The target is Kbp, a bacterial potassium binding protein.

Target sequence: MSNEEGIAGGAGMEGAAGGAGKTERTYVVQSGDTLSKIAKQYYGDANKYMDIFNANKDKLSDPDKIQVGQELIIP

Starting antibody Fv, numbered sequentially along each chain (H: marks heavy, L: light, and target residues have no prefix): VH: EVQLQQSGTVLARPGASVKMSCEASGYTFTDRYFHWLKKRPGQGLEWIGTIDLEDGDTSYNQRFKGKAKLTAVTSTSTAYMELSSLTNEDSAVYYCTRQDFPPSPTDEEIYWGQGTTLTVSS VL: DIQMTQTTSSLSASLGDRVTISCRASQDIRGYLTWYQQKPDGTVKLLIYYTSILASGVPSRFSGSGSGTDYSLTISNLEQEDVANYFCQQLFSTPYTFGGGTKLEIK

Folding the sequences together gives this model.
Amino acid sequence: MSNEEGIAGGAGMEGAAGGAGKTERTYVVQSGDTLSKIAKQYYGDANKYMDIFNANKDKLSDPDKIQVGQELIIP
Amino acid sequence: EVQLQQSGTVLARPGASVKMSCEASGYTFTDRYFHWLKKRPGQGLEWIGTIDLEDGDTSYNQRFKGKAKLTAVTSTSTAYMELSSLTNEDSAVYYCTRQDFPPSPTDEEIYWGQGTTLTVSS
Amino acid sequence: DIQMTQTTSSLSASLGDRVTISCRASQDIRGYLTWYQQKPDGTVKLLIYYTSILASGVPSRFSGSGSGTDYSLTISNLEQEDVANYFCQQLFSTPYTFGGGTKLEIK
Repeated sequence: MSNEEGIAGGAGMEGAAGGAGKTERTYVVQSGDTLSKIAKQYYGDANKYMDIFNANKDKLSDPDKIQVGQELIIP
Repeated sequence: EVQLQQSGTVLARPGASVKMSCEASGYTFTDRYFHWLKKRPGQGLEWIGTIDLEDGDTSYNQRFKGKAKLTAVTSTSTAYMELSSLTNEDSAVYYCTRQDFPPSPTDEEIYWGQGTTLTVSS
Repeated sequence: DIQMTQTTSSLSASLGDRVTISCRASQDIRGYLTWYQQKPDGTVKLLIYYTSILASGVPSRFSGSGSGTDYSLTISNLEQEDVANYFCQQLFSTPYTFGGGTKLEIK
């Protein structure tokens, strides 16, 4: 299969290929998003925003600084 | 500076209900989450629950489900907690706090509300 | 429920000292540990969240560290204004439980 099968997260969502034998899901930041809103959406727990931050330290320097269009790994 | 102003002391009888308030005020108010805490003499703090002002969604400590009901009015940045079927065990100081995730990036310090004292006596 | 333990309930130190306050969780909380300062007048403010990130307006002489179940708050160059009760809270799993506090005094 040339296409990586992602974890289904909703219509139009594409997962990123993960490490050995795993597919990591991703999310493209929308207007008005914060890491806590995204954490609430995926984990049901806004407090887990740091799980997303730590998975994306190559792109993010500050937990409260995300930009529209950024693609974030959602571990 | 954001300040949390809580409603005044309540004296109540067993079996009654009380609704207390926590109003956020200041130059800039951006907080989304309000939290309620209980402090009884000689006991540690207990987290009661959290309300998301954006959508009214609530999360409760299981020990307070059916006891506490959290609501909010977003236009006035005011959170409310109703305690029902009061008993002596409900006598405590109740604090509201705010804490976004992450906490606000402004230069403002984050303080708890001053507390509301509830005394339940026959 | 996750139990949070601060085994030292009271600590006495001198101006300019470095003090460390411990907080232990009964299970791994993956760094979701918060520190608060309660001044003698009863006001409480956030000091540190997620183990080591300083809240706005908090002096750099405050620092936090730890992982898993063991966490610490360190105050360097102790000042008179640091007389307070310091307590931790875990934000990993509901109910979000608190430590019992450590009262810091200047001798």

All structures and binding effects here are predictions from evaluating modelled interfaces, not measurements.

## H:P102V/L:Y32Q/L:L91I

Q: What does H:P102V/L:Y32Q/L:L91I, spanning CDR-H3, CDR-L1 and CDR-L3, do to the starting design?

A: Predicted affinity decreases sharply. Originally, H:P102 rests against Y49, P63 and D64, while L:L91 only grazes N47 and K48. L:Y32 packs against K48, M50 and D51 and hydrogen-bonds to K48 and D51. The mutant cannot be placed reliably. Losing the tyrosine is a plausible cause, but the replacements cannot be separated, and the starting design stays.

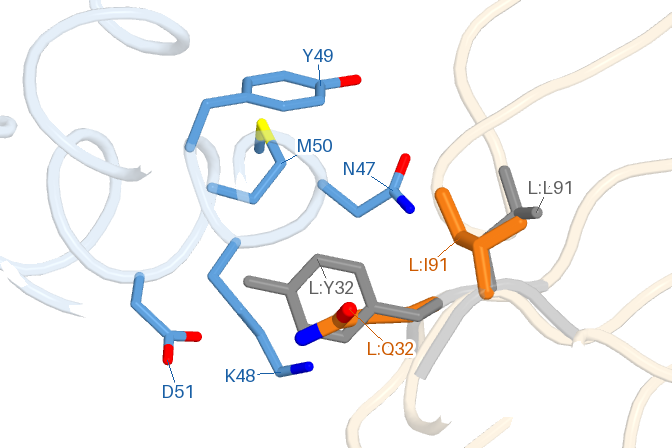
L:Y32Q and L:L91I, overlaid on the earlier pose near N47, K48, M50 and D51, with old side chains gray, new ones orange and target residues blue. The close-ups each come from a single predicted structure, whose polar contacts are dashed; the text follows the consensus of the predictions, so the two can differ.

## L:Y50V

Q: How does L:Y50V, in CDR-L2, fare?

A: It comes out far behind in the prediction and is dropped. L:Y50 lies against M50 and hydrogen-bonds to N54, both in a target helix. Valine yields no dependable pose. It remains hydrophobic, but probably lacks the reach and the hydroxyl to serve both residues.

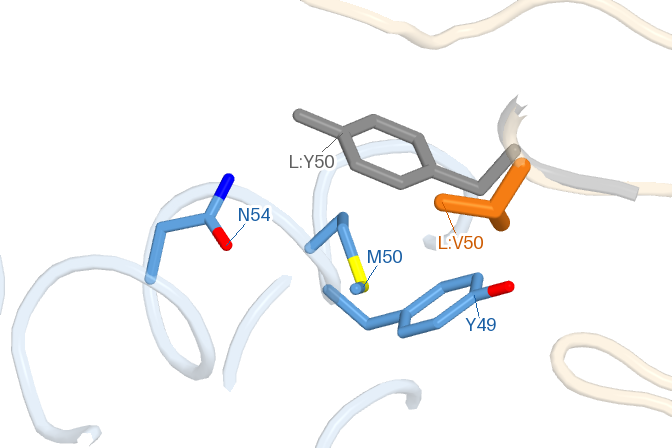
L:Y50V beside Y49, M50 and N54.

## H:P102I

Q: What happens with H:P102I, in CDR-H3?

A: Predicted affinity is essentially unchanged, so proline stays. Isoleucine keeps the contact with D64 but gives up Y49 and P63. Neighbouring H:F101 loses its backbone hydrogen bond to S36 and its packing on A46, while L:I53 reaches M50 and L:Y96 bonds to D45. The gains and losses may cancel.

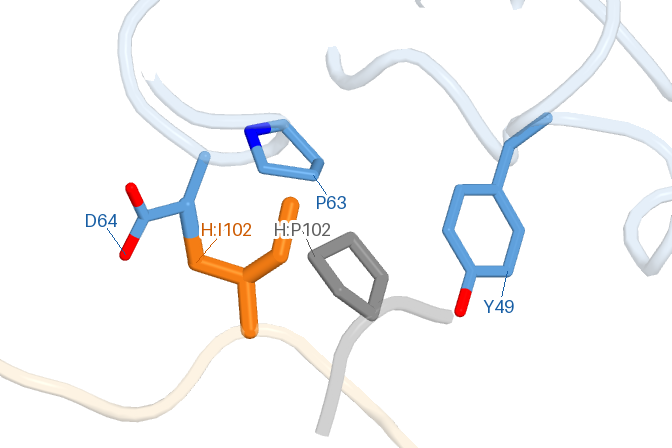
H:P102I with Y49, P63 and D64.

## H:D55K/H:P102Q/L:Y96V

Q: Where does H:D55K/H:P102Q/L:Y96V, in CDR-H2, CDR-H3 and CDR-L3, leave us?

A: This mutant is expected to reduce affinity and is set aside. It removes the H:D55 salt bridge to K40, the proline's packing and the L:Y96 hydrogen bond to N47. Lysine facing K40 could be repelled, and valine's side chain cannot hydrogen-bond. With no trustworthy pose and several replacements at once, these remain suggestions.

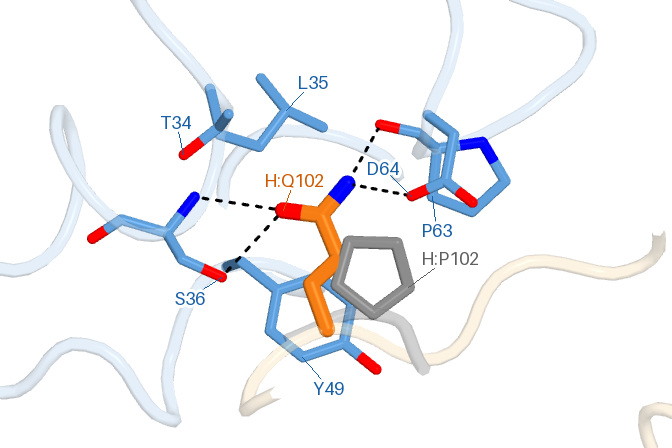
H:P102Q near S36, Y49, P63 and D64.

## H:D57Y/H:P105W/L:R30Y

Q: What about the aromatic replacements H:D57Y/H:P105W/L:R30Y, in CDR-H2, CDR-H3 and CDR-L1?

A: Together they are expected to hurt badly, and none is kept. H:D57 pairs with K40, H:P105 touches D64, and L:R30 pairs with D51 despite sitting near the like-charged K48. The mutant's position on the target is uncertain. Lost salt bridges or added bulk could be responsible.

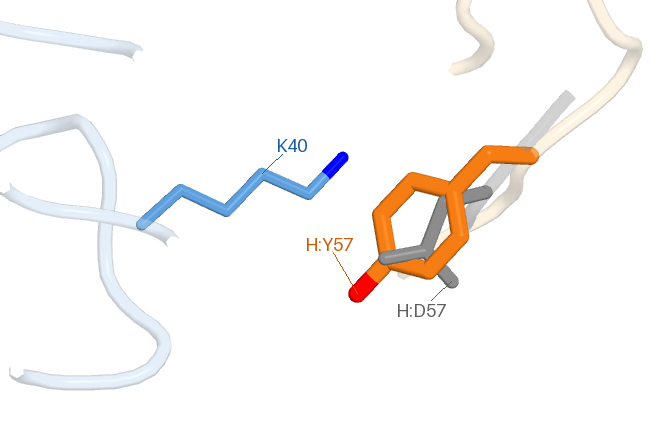
H:D57Y near K40, overlaid on the earlier pose.

## L:I53R

Q: What does L:I53R do in CDR-L2?

A: Predicted affinity increases, making this the best design so far. Isoleucine has no consistent target contact, whereas arginine packs against P63 in a target loop. Its longer side chain probably extends the interface, and no salt bridge appears. Elsewhere, the L:L91 backbone takes over hydrogen bonding to N47 from L:Y96, and L:Y32 stops packing on D51.

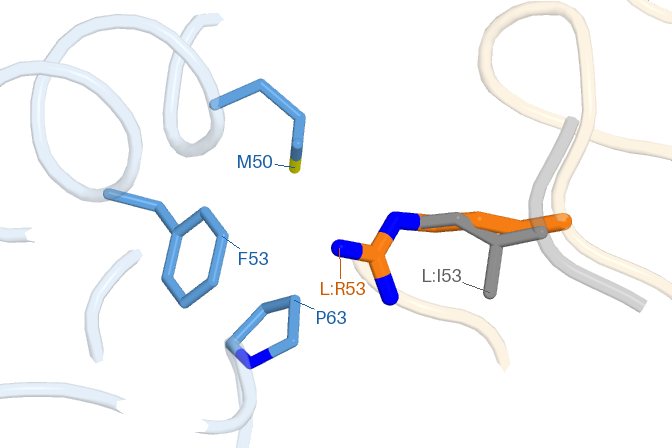
L:I53R with M50, F53 and P63.

## L:L91S

Q: With L:R53 in place, what is the effect of L:L91S in CDR-L3?

A: It comes out behind in the prediction, so leucine stays. The backbone hydrogen bond to N47 disappears, and serine merely brushes D45 and N47. L:Y32 regains packing on D51 and L:Y96 bonds to D45, apparently without compensating. Serine has the same backbone groups, so a larger side chain may help position this loop.

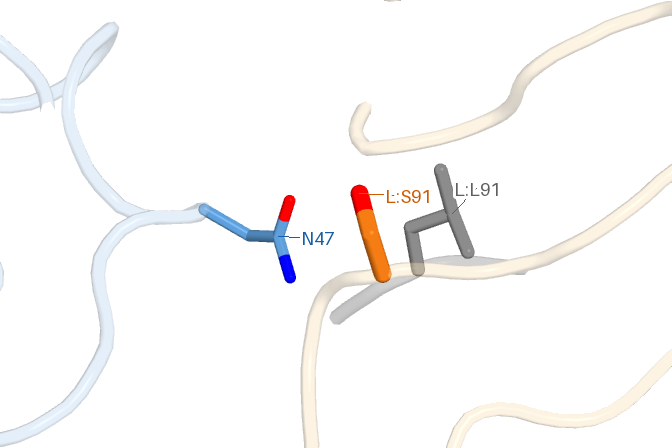
L:L91S beside N47.

## L:Y32W

Q: How does exchanging one aromatic for another, L:Y32W, play out in CDR-L1?

A: A large decrease in affinity is predicted, and tyrosine is retained. L:Y32 packs against K48 and M50 and hydrogen-bonds to both the backbone and side chain of D51. Tryptophan gives no reliable pose. Its larger ring lacks the hydroxyl, which suggests that being aromatic is not enough here.

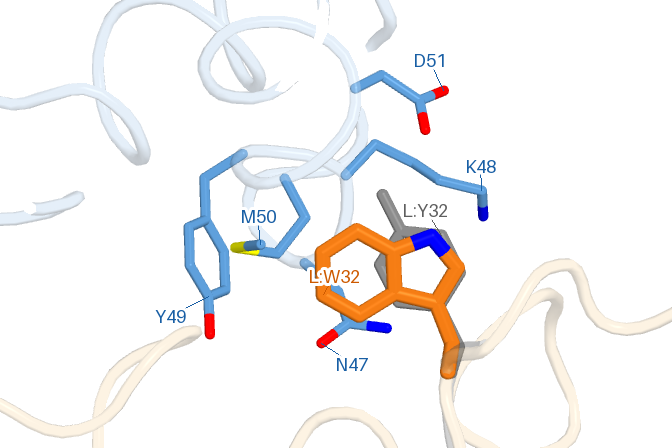
L:Y32W near K48, M50 and D51, overlaid on the earlier pose.

## L:Y32E

Q: And an acid at that position, L:Y32E?

A: It is expected to reduce affinity greatly and is discarded. Glutamate might in principle pair with K48, but no convincing pose emerges. It gives up the ring that covers K48 and M50, and would probably put negative charge beside D51, where tyrosine can donate a hydrogen bond.

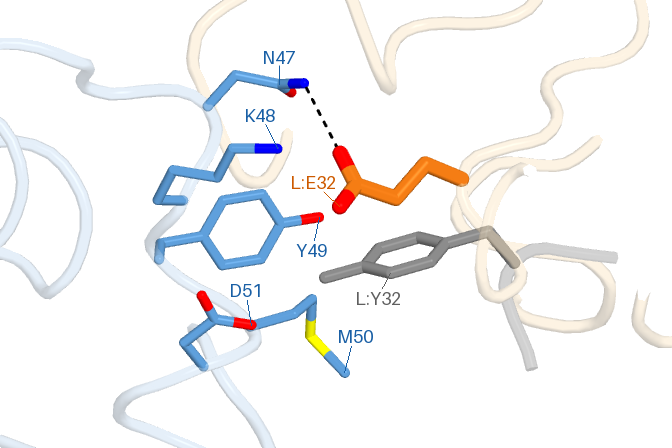
L:Y32E with K48, M50 and D51.

## H:P103I

Q: What follows from H:P103I, in CDR-H3?

A: The prediction comes out about level, and the replacement is not adopted. Proline scarcely reaches Y49, while isoleucine packs against D64. H:Y33 gains contact with K40, but H:F101 loses A46 and N47, and the hydrogen bond to N47 passes from L:L91 back to L:Y96. The interface seems rearranged without net benefit.

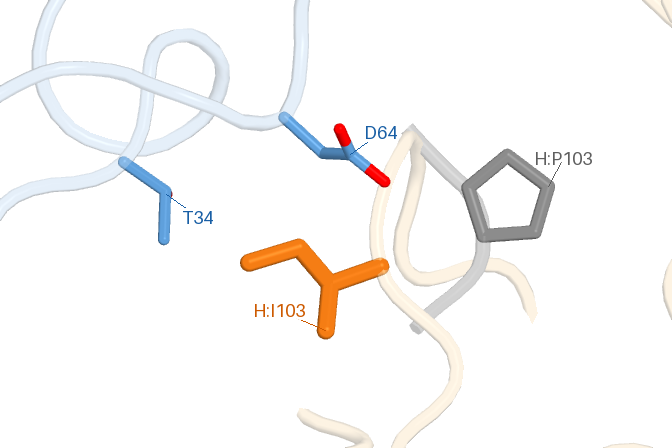
H:P103I near T34 and D64, with the old binder overlaid on the new pose.

## H:D107G

Q: What does H:D107G, further along CDR-H3, do?

A: It is expected to enhance affinity and joins L:R53 in the best design so far. Neither aspartate nor glycine touches the target consistently, so contacts do not explain the gain. Removing a charge or freeing the loop's backbone might contribute.

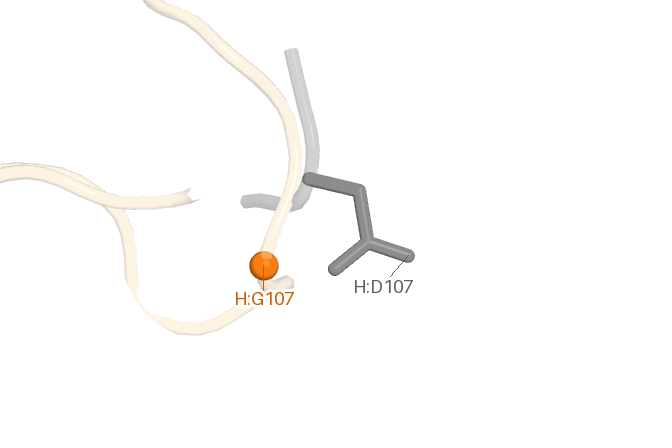
H:D107G, with no target residue close enough to be drawn.

## H:Q99R/H:S104L/L:R30K

Q: How does H:Q99R/H:S104L/L:R30K, in CDR-H3 and CDR-L1, compare?

A: Predicted affinity decreases, and the mutant is left behind. H:Q99 only grazes N47 and H:S104 has no lasting contact, and neither replacement engages the target. L:K30 keeps the positive charge but loses arginine's salt bridge to D51, while L:Y96 gains a bond to D45. The missing salt bridge is a reasonable suspect, though it is not tested alone.

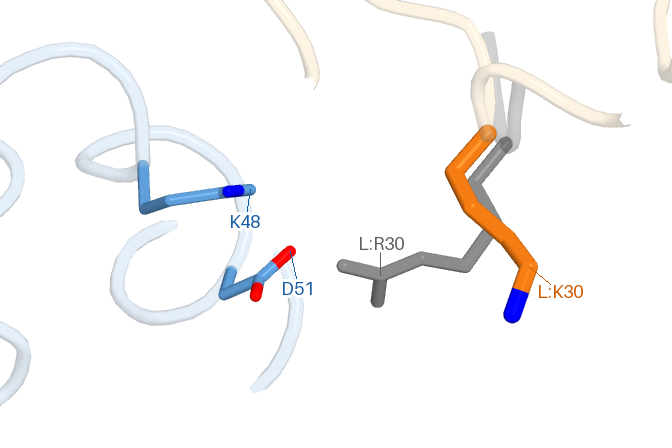
L:R30K with K48 and D51.

## H:T30S/H:P102G/L:G31K

Q: What comes of H:T30S/H:P102G/L:G31K, in CDR-H1, CDR-H3 and CDR-L1?

A: It comes out far ahead in the prediction, and all the replacements enter the best design so far. None of the new residues holds a target contact, and the proline's packing on Y49, P63 and D64 is gone.

The gains appear elsewhere. H:D31 packs against K37, H:Y33 hydrogen-bonds to the A46 backbone, and H:Q99 bonds to N47. H:R32 no longer sits near the like-charged K37, although H:D57 loses its packing on K40. The heavy-chain loops may settle more favorably, but no single replacement can take the credit.

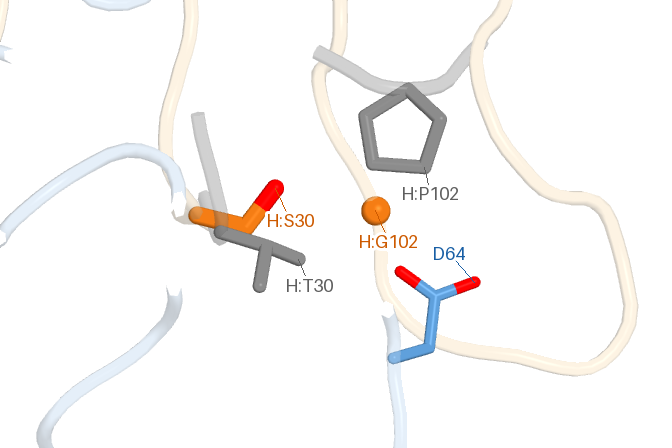
H:P102G and H:T30S, with D64 drawn and the old binder overlaid on the new pose.

## H:G102S

Q: What if that CDR-H3 glycine becomes serine, H:G102S?

A: This is expected to hurt considerably, so glycine stays. Serine packs against D64 and hydrogen-bonds to it, and L:R53 gains contact with M50, so the contacts do not account for the loss. In this design the loop may need a backbone shape or close fit that glycine allows. Extra contacts need not mean higher predicted affinity.

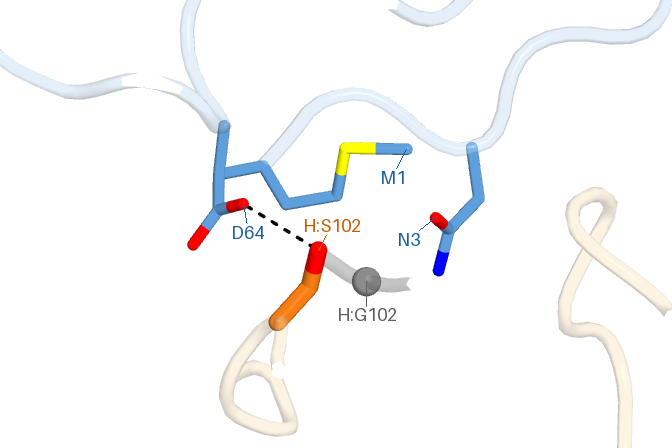
H:G102S with M1, N3 and D64.

## L:Y32K

Q: What does a positive charge, L:Y32K, do in CDR-L1?

A: Predicted affinity decreases steeply, and tyrosine remains. Lysine could conceivably pair with D51, but the mutant has no dependable pose. It would also lie near K48, and lacks the flat ring that packs against K48, M50 and D51. With tryptophan and glutamate also behind, the site seems to favor tyrosine's combination of shape and hydroxyl.

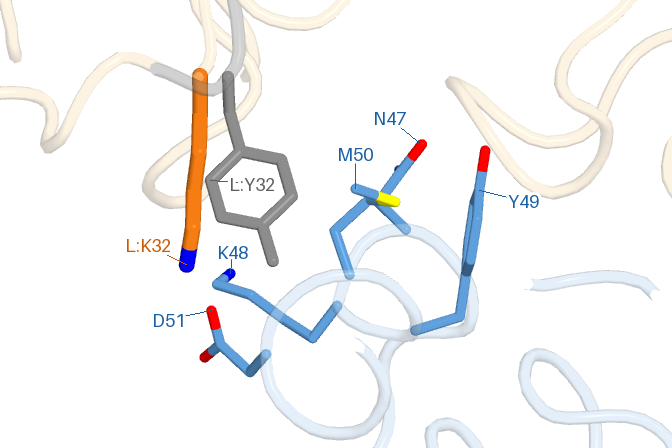
L:Y32K near K48, M50 and D51, overlaid on the earlier pose.

## L:Y50D

Q: How does L:Y50D fare in CDR-L2?

A: The mutant falls far behind in the prediction and is not kept. Aspartate still touches M50 and forms a hydrogen bond to Y49, while L:Y32 gains one to the K48 backbone. The bond to N54 is lost, however. Like valine, aspartate is short and has no ring, suggesting that this position needs to cover M50 while reaching N54.

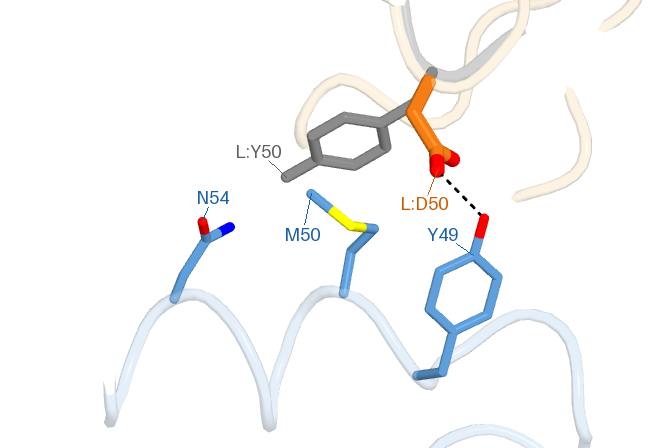
L:Y50D with Y49, M50 and N54.

## L:L91K

Q: What about L:L91K, in CDR-L3?

A: No real change in affinity is predicted, and leucine stays. In the best design so far, leucine only skims D45, N47 and K48, whereas lysine packs against N47. Its long hydrocarbon stem may supply the bulk that serine lacks, although serine is tested in an earlier design.

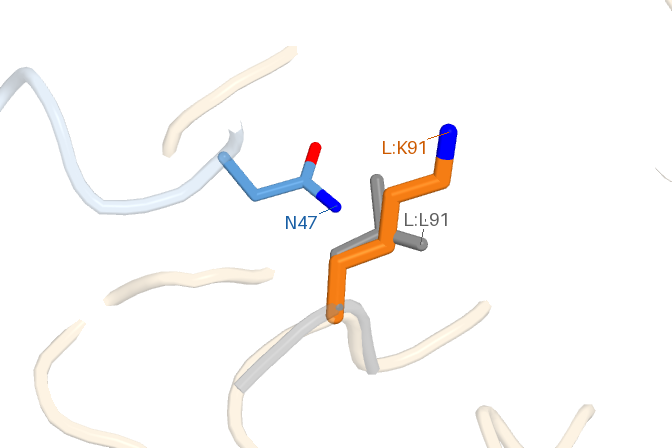
L:L91K beside N47.

## H:D57A

Q: What is the effect of H:D57A, in CDR-H2?

A: Predicted affinity holds about steady, and aspartate is retained. The salt bridge to K40 disappears, and alanine hardly reaches that lysine. H:D52 and H:D55 also pair with K40, which may make this acid dispensable.

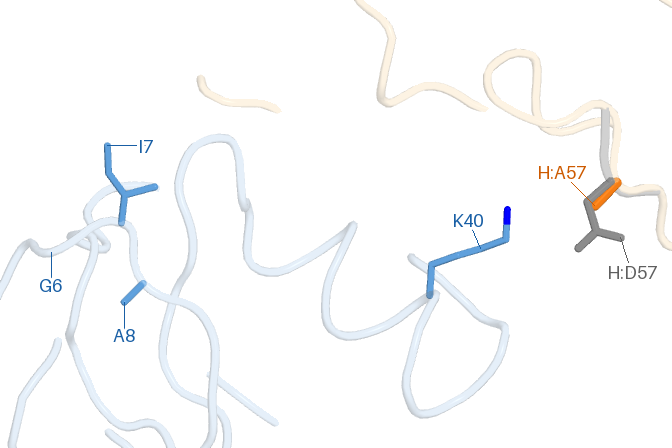
H:D57A with G6, I7, A8 and K40.

## The final design

The best design overall carries H:T30S/H:P102G/H:D107G/L:G31K/L:I53R. It comes out far ahead of the start in the prediction, with a confidently modelled interface.

Final sequence: VH: EVQLQQSGTVLARPGASVKMSCEASGYTFSDRYFHWLKKRPGQGLEWIGTIDLEDGDTSYNQRFKGKAKLTAVTSTSTAYMELSSLTNEDSAVYYCTRQDFGPSPTGEEIYWGQGTTLTVSS VL: DIQMTQTTSSLSASLGDRVTISCRASQDIRKYLTWYQQKPDGTVKLLIYYTSRLASGVPSRFSGSGSGTDYSLTISNLEQEDVANYFCQQLFSTPYTFGGGTKLEIK

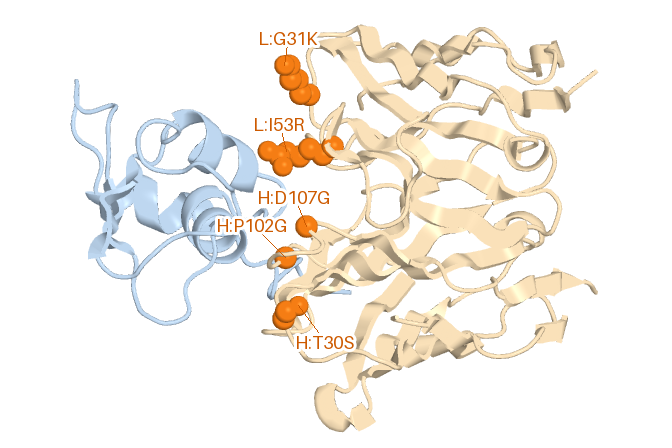
The final complex, with the target pale blue, the binder pale orange and side chains that differ from the start shown as orange spheres.

## What the predictions favor against Kbp

The strongest preference is for tyrosines facing the helix that carries M50, D51 and N54. L:Y32 covers K48, M50 and D51 and hydrogen-bonds to D51, while L:Y50 covers M50 and bonds to N54. Every replacement tried at either position comes out far behind. Nearby, the predictions favor a long arginine at L:53 reaching P63 and more bulk than serine at L:91. L:R30 pairs with D51, though its importance is not isolated.

On the heavy chain, the acids H:D52, H:D55 and H:D57 meet K40, and H:D57 alone appears expendable. H:F101 packs against S36, A46, N47 and Y49, and H:D31 engages T34, S36 and K37. H:Y33, H:Q99, L:F92 and L:Y96 hydrogen-bond to the loop from A46 to K48. These last roles rest on modelled contacts rather than individual replacements.

Within CDR-H3, the predictions favor glycine at H:107 and, in the final design, at H:102, although neither holds a target contact. They argue against replacing L:Y32 or L:Y50, shrinking L:L91 to serine, or giving up H:G102 for serine's hydrogen bond to D64.